Designing a minibinder against a Halobacteriales HAD superfamily hydrolase

The binder covers a surface near the C-terminus of a HAD superfamily hydrolase from Halobacteriales. This surface combines exposed arginines, nonpolar strand residues, a proline-containing loop and the target's last helix.

Target sequence: MTTAIFFDCDGTLVRFERSYADLLRDVFEAELGGAPDRYLGAYDEGFSAAFESLEPDPVRRGMEAVLEEAARDGDPDAMVASLQAAEHEHTTVPEGTRESLDALRESNRLGVLTNGVGDWQREKLAAHDLLPYFETVVSSYDVGAHKPAPEPFEEARRRIDAERYVMVGDSDSDIEGARNAGFVPVRVEERADAPEFWTTVRALV

Starting binder, a helical protein of 74 residues: SVKERLERYYDIIEKYFGFIPEDILNYMKDLKEDAGDDDEERRRVIDRYRRLMALYSPFLSPEDREKVKEFIKR

Computed backbone of the complex, before any changes:
Amino acid sequence: MTTAIFFDCDGTLVRFERSYADLLRDVFEAELGGAPDRYLGAYDEGFSAAFESLEPDPVRRGMEAVLEEAARDGDPDAMVASLQAAEHEHTTVPEGTRESLDALRESNRLGVLTNGVGDWQREKLAAHDLLPYFETVVSSYDVGAHKPAPEPFEEARRRIDAERYVMVGDSDSDIEGARNAGFVPVRVEERADAPEFWTTVRALV
Amino acid sequence: SVKERLERYYDIIEKYFGFIPEDILNYMKDLKEDAGDDDEERRRVIDRYRRLMALYSPFLSPEDREKVKEFIKR
Repeated sequence: MTTAIFFDCDGTLVRFERSYADLLRDVFEAELGGAPDRYLGAYDEGFSAAFESLEPDPVRRGMEAVLEEAARDGDPDAMVASLQAAEHEHTTVPEGTRESLDALRESNRLGVLTNGVGDWQREKLAAHDLLPYFETVVSSYDVGAHKPAPEPFEEARRRIDAERYVMVGDSDSDIEGARNAGFVPVRVEERADAPEFWTTVRALV
Repeated sequence: SVKERLERYYDIIEKYFGFIPEDILNYMKDLKEDAGDDDEERRRVIDRYRRLMALYSPFLSPEDREKVKEFIKR
């Protein structure tokens, strides 16, 4: 029996050490000399509008909105690069993750299934030396639809042919999408009254 | 029979392990049904059932853990 195991990236394979608002504030402090709350609001509006519609370059769109709010000329590409570097610096691979991926790949085929821009997520995985564990990284931008829509899961099946599919993630979109697509959903959660999710995944397969 | 043994393990899961997430319980049921008439697949499903019961047994009450102990150990 063949099994493909797909993982979300953020909140599953890597964890942010700081709030995302604090990462944005660090970028705004460094690039603009200040980080008032209205910049966070502008970023969120610009990013979300593009991301929800799968428009190109959603981070850049967020940074352009910040520059408009600040009424300043600036370099949105420098701000994008600064945020990307901050993401790589302030994410970590949870203890036991590499050992679990090593064990799982001995008998299973592994992939990533993420809502996001593919290169953005691949580069974060590469920065943590996680990319070699995975045959493929399927992004919502590759298929023009975000989880829980079926298209990302259909693409995951096309990239890795298997008899059974598991989806590991921390959000409702991972669980709902997996359930609807016939993937076995495993929620990432840390509760005293439940087994750790890596142990659960390894017991399933 | 291996079929009867598999059904007995599944009955124990239903009786004592209802707190396992529903998606995982549904997967365990699908494994049993997908094994069909293949005794080698049935044995593989039994082994998975044993691993999952062992994983979740620390979360049982002490009384229930004692009742299922023999199904986990062999």

All structures and binding effects here are computed rather than measured, and they may be mistaken. Each variant is made from the best design so far, called the reference, and compared with it. Changes are always in the binder, and residues numbered above 74 belong to the target.

Q: What comes of combining Y9F in helix 1 with R44E and Y56N in helix 3?

A: The variant is predicted to impair binding. In the reference, Tyr56 rests against target Pro195, while Tyr9 and Arg44 make no steady contact. Losing an aromatic ring beside the proline is a plausible cause, but the variant cannot be placed reliably, so its contacts are unknown.

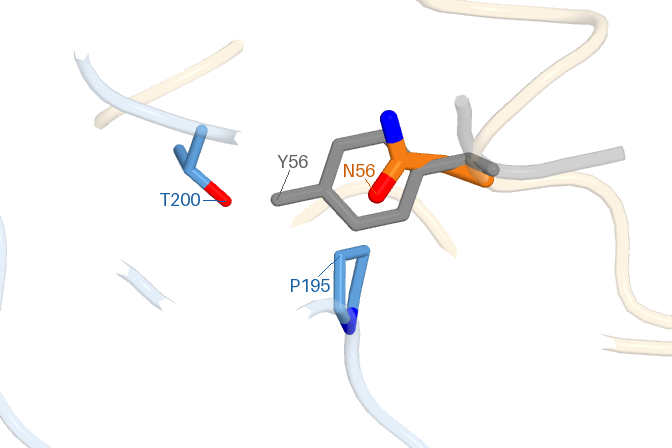
Y56N overlaid on the reference pose near Pro195 and Thr200, with the old side chain gray, the new one orange and target residues blue. Throughout, dashed lines are the polar contacts of just the one model drawn; the discussion ignores those that don't recur across predictions.

Q: How does D23W, in helix 2, fare?

A: It is inferior by the score. Asp23 forms a salt bridge with target Arg179 and lies against Pro185. Tryptophan removes the charge and adds considerable bulk, either of which might explain why no dependable binding position emerges.

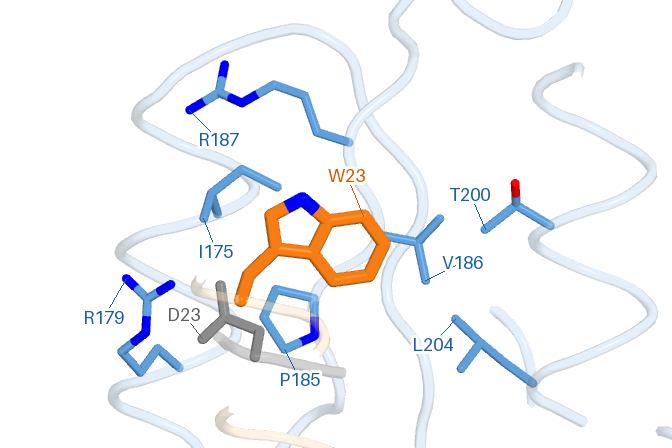
D23W amid target residues including Ile175, Arg179 and Pro185.

Q: What does R44E do alone?

A: The score is essentially unchanged, and the change is not kept. Arg44 has no steady partner, and Glu44 only grazes target Met1. Binder Leu31 also meets that methionine, and binder Arg48 no longer sits near the like charge of Arg164. The first variant's setback therefore probably involves its other changes.

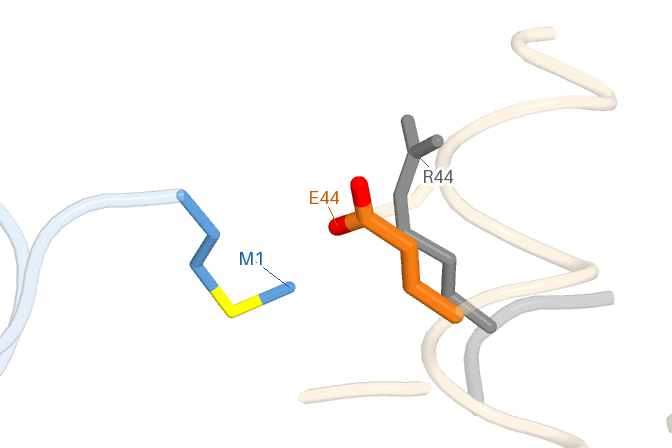
R44E beside target Met1.

Q: What follows from L31Y and D34S in helix 2, with L52V and Y56M in helix 3?

A: Together they are predicted to impair binding. Leu31 only brushes target Arg164, but Asp34 forms a salt bridge with it, Leu52 leans on Ala203 and Leu204, and Tyr56 covers Pro195. Removing the acid and reshaping the nonpolar contacts could both cost something, although the variant's placement is too uncertain to tell.

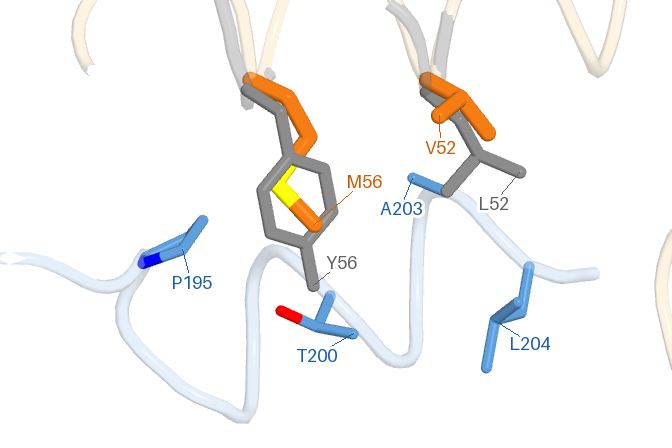
Y56M and L52V overlaid on the reference pose near target Pro195, Thr200, Ala203 and Leu204.

Q: And L31V with the helix 3 changes L52R, Y56R and F59M?

A: This variant is inferior by the score. Arginines replace two residues that meet largely nonpolar surface, and Phe59 gives up its ring along the target loop from Asp193 to Pro195. Burying charge there is probably unfavorable, but no trustworthy arrangement of the complex is available to confirm it.

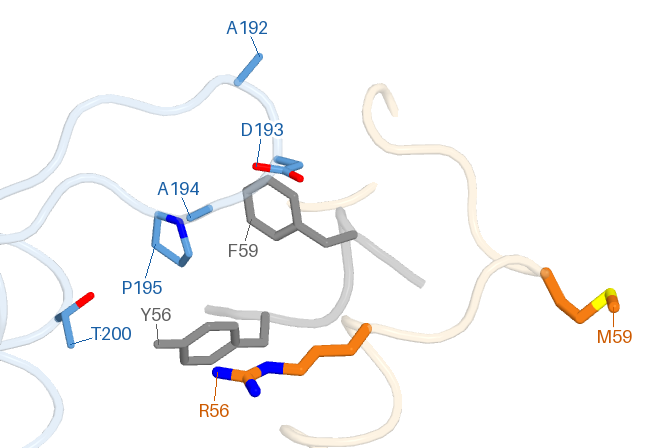
F59M and Y56R overlaid on the reference pose near target Ala192 to Pro195 and Thr200.

Q: What happens with D34E alone?

A: Predicted binding stays level, so the starting design remains the reference. The longer acid preserves the salt bridge to target Arg164. Binder Arg51 gains a hydrogen bond to the Val205 backbone and Arg48 is no longer close to Arg164, with no evident net benefit.

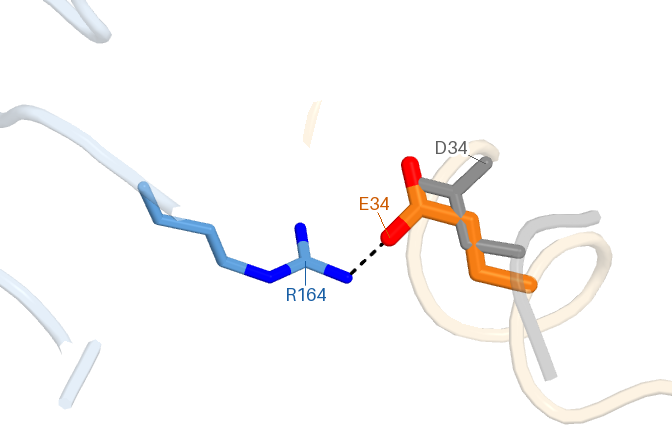
D34E beside target Arg164.

Q: What if D34E comes with M28L in helix 2 and L55V in helix 3?

A: The variant is far superior by the score and becomes the reference. Glu34 keeps the Arg164 bridge, and position 28 has no steady contact before or after. Val55 retains leucine's contacts with Pro195 and Thr199 but not Thr200. Binder Arg48 now lies against Leu204, and Arg51 hydrogen-bonds to the Ala203 backbone. The smaller valine may let helix 3 settle differently, though its effect cannot be separated from those of its companions.

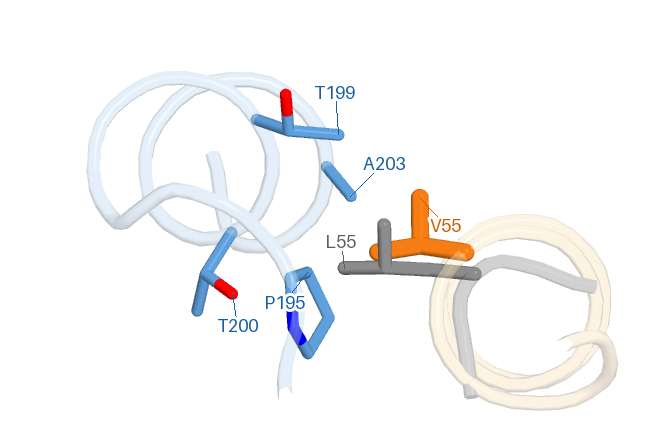
L55V near target Pro195, Thr199, Thr200 and Ala203.

Q: How do D23A and Y27W in helix 2 perform alongside Y56A?

A: They are predicted to impair binding severely, and the variant has no reliable placement. Ala23 cannot form the bridge to target Arg179. Ala56 lacks the ring that meets Pro195 and Thr200, as well as the hydroxyl suited to Tyr56's hydrogen bond with Thr200. Tryptophan also adds bulk where Tyr27 fits against Arg164, Val184 and Leu204. Any of these could contribute.

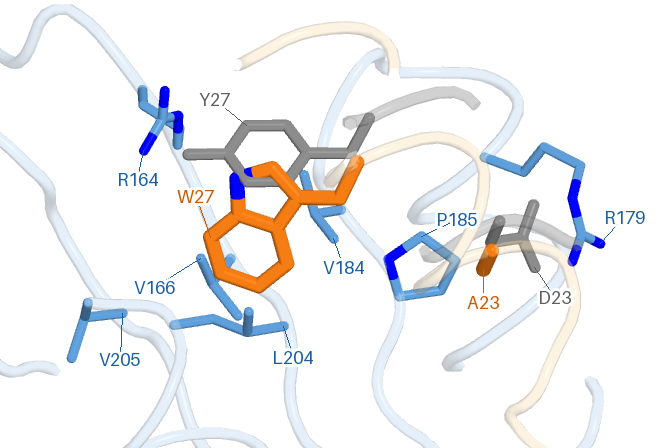
Y27W and D23A amid target residues including Arg164, Arg179, Val184, Pro185 and Leu204.

Q: What about Y27W with R48E and Y56F in helix 3?

A: By the score, this is far inferior. Trp27 keeps tyrosine's partners, and Phe56 still meets Pro195 and Thr200, adding Thr199 but losing the hydrogen bond. Arg48's hydrogen bonds to the backbone of Leu204 and Val205 disappear, and Glu48 pairs with Arg164 in place of Glu34. The binder shifts, gaining contacts through Phe19, Ile24 and Phe59 while losing those of Asp23 with Pro185 and Arg51 with Ala203. The new packing apparently fails to replace the polar anchors.

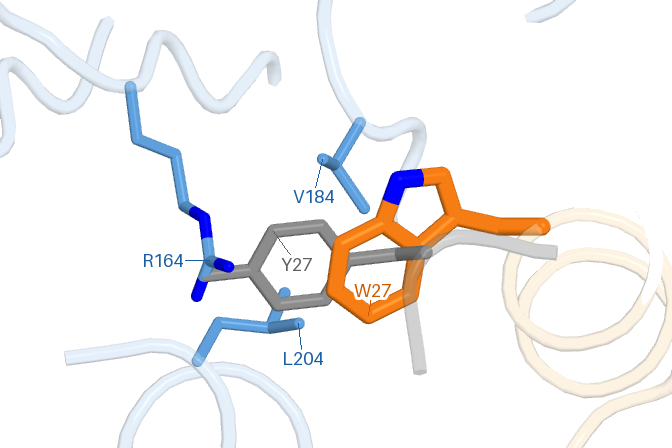
Y27W beside target Arg164, Val184 and Leu204.

Q: What is the effect of F19A, in the loop before helix 2?

A: It is predicted to improve binding and is carried forward. Phe19 has no steady target contact, whereas Ala19 makes a backbone hydrogen bond to Arg191. Removing the ring may let the binder's loop approach the target, at the price of Val55's contact with Pro195.

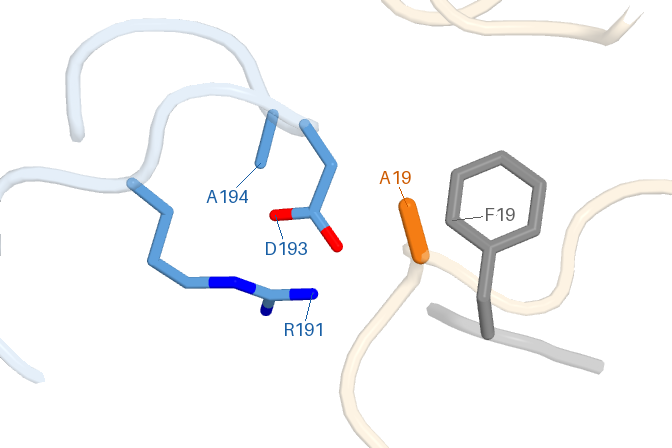
F19A near target Arg191, Asp193 and Ala194.

Q: How does a variant with L28Y, V55S and F59V compare?

A: It is far inferior by the score. Where Leu28 only skims target Leu204, Tyr28 presses against it and hydrogen-bonds to the Ala203 backbone. However, Ser55 scarcely reaches Val55's partners, Thr199 and Ala203, and Val59 loses Ala192 and Pro195. Binder Arg48, Arg51 and Leu52 also lose packing, suggesting that a loosened helix 3 outweighs the gain.

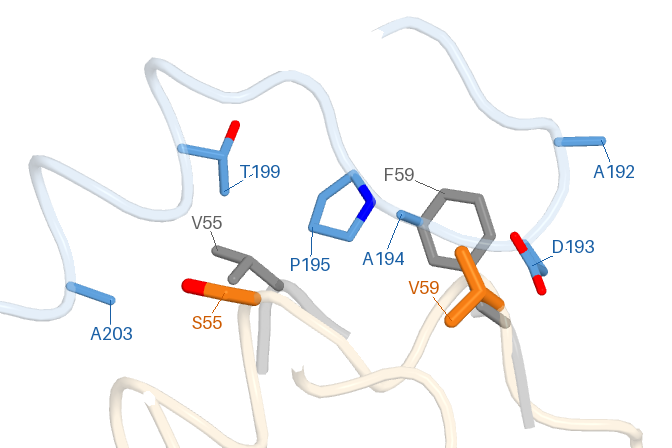
F59V and V55S near target Ala192 to Pro195, Thr199 and Ala203.

Q: What does Y27R do?

A: The change is predicted to impair binding. Arg27 still lies against target Arg164 and Val184, but it loses Leu204 and puts a positive charge next to Arg164. Repulsion and reduced nonpolar contact are likely reasons.

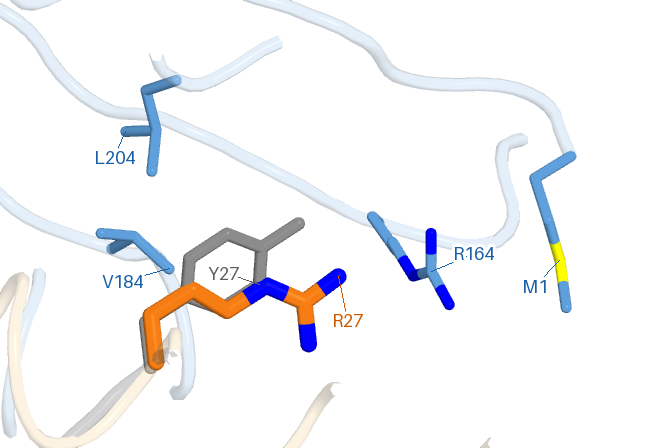
Y27R near target Met1, Arg164, Val184 and Leu204.

Q: How does R44E behave in the present reference?

A: The score is about the same, and the reference stands. Neither arginine nor glutamate engages the target steadily here, which fits a position that tolerates either charge.

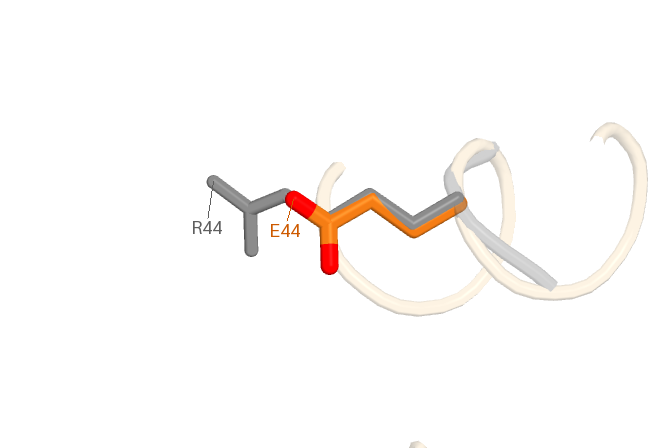
R44E, with no target residue close enough to draw.

Q: What results from A19F, with D47A in helix 3 and F71L in helix 4?

A: The combination is inferior by the score. Phe19 loses the backbone bond to target Arg191 and merely grazes Asp193, although Val55 regains Pro195. Positions 47 and 71 have no steady contact in either form. Given the earlier result for F19A alone, the restored ring is the likeliest cause.

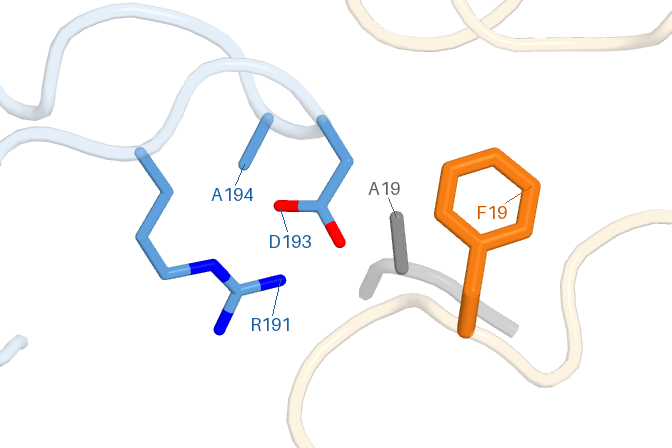
A19F near target Arg191, Asp193 and Ala194.

Q: What happens when K32A in helix 2 and E66K in helix 4 accompany R44E and F59Y?

A: The set is predicted to improve binding and is kept. Tyr59 holds phenylalanine's contacts from Asp193 to Pro195 but not Ala192, while binder Ala19 gains Asp193 and Tyr56 gains Ala194. Positions 32, 44 and 66 have no steady target partner before or after. A closer fit around the target loop may be responsible, but no single change can take the credit.

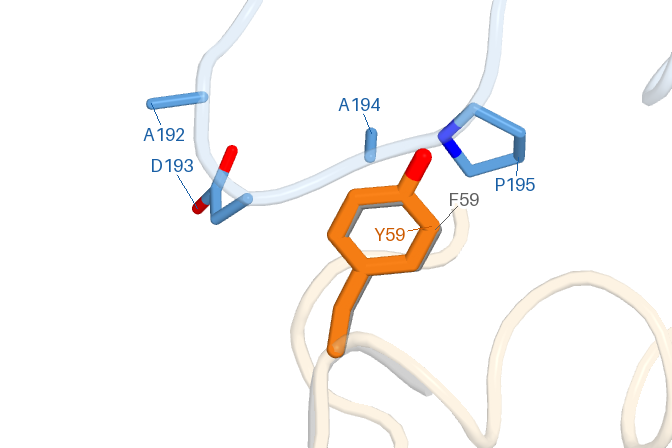
F59Y beside target Ala192, Asp193, Ala194 and Pro195.

This variant is the best overall, far superior to the start by the score, and its interface is modelled with confidence. It carries F19A, M28L, K32A, D34E, R44E, L55V, F59Y and E66K.

Final sequence: SVKERLERYYDIIEKYFGAIPEDILNYLKDLAEEAGDDDEERREVIDRYRRLMAVYSPYLSPEDRKKVKEFIKR

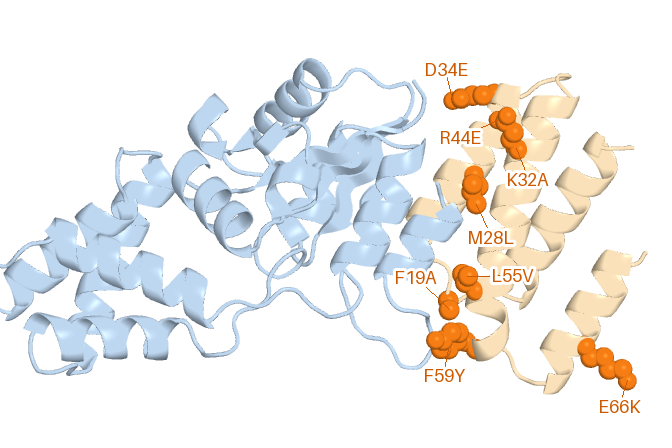
The final complex, with the target pale blue, the binder pale orange and side chains that differ from the start as orange spheres.

Against this target, the predictions favor a nonpolar center bordered by polar anchors. On binder helix 2, that means Asp23 facing Arg179, either acid at 34 facing Arg164, and Tyr27 over Val184 and Leu204. On helix 3, Arg48 and Arg51 hydrogen-bond to the target's terminal backbone, Leu52 and a compact Val55 cover its last helix, and Tyr56 and an aromatic ring at 59 lie along the Pro195 loop. A small residue at 19 appears to allow the backbone bond to Arg191.

Single changes argue against phenylalanine at 19, tryptophan at 23 and arginine at 27. Combined changes suggest, less certainly, avoiding an acid at 48, charges at 52 and 56, loss of the Tyr56 ring or hydroxyl, serine at 55 and a nonaromatic residue at 59.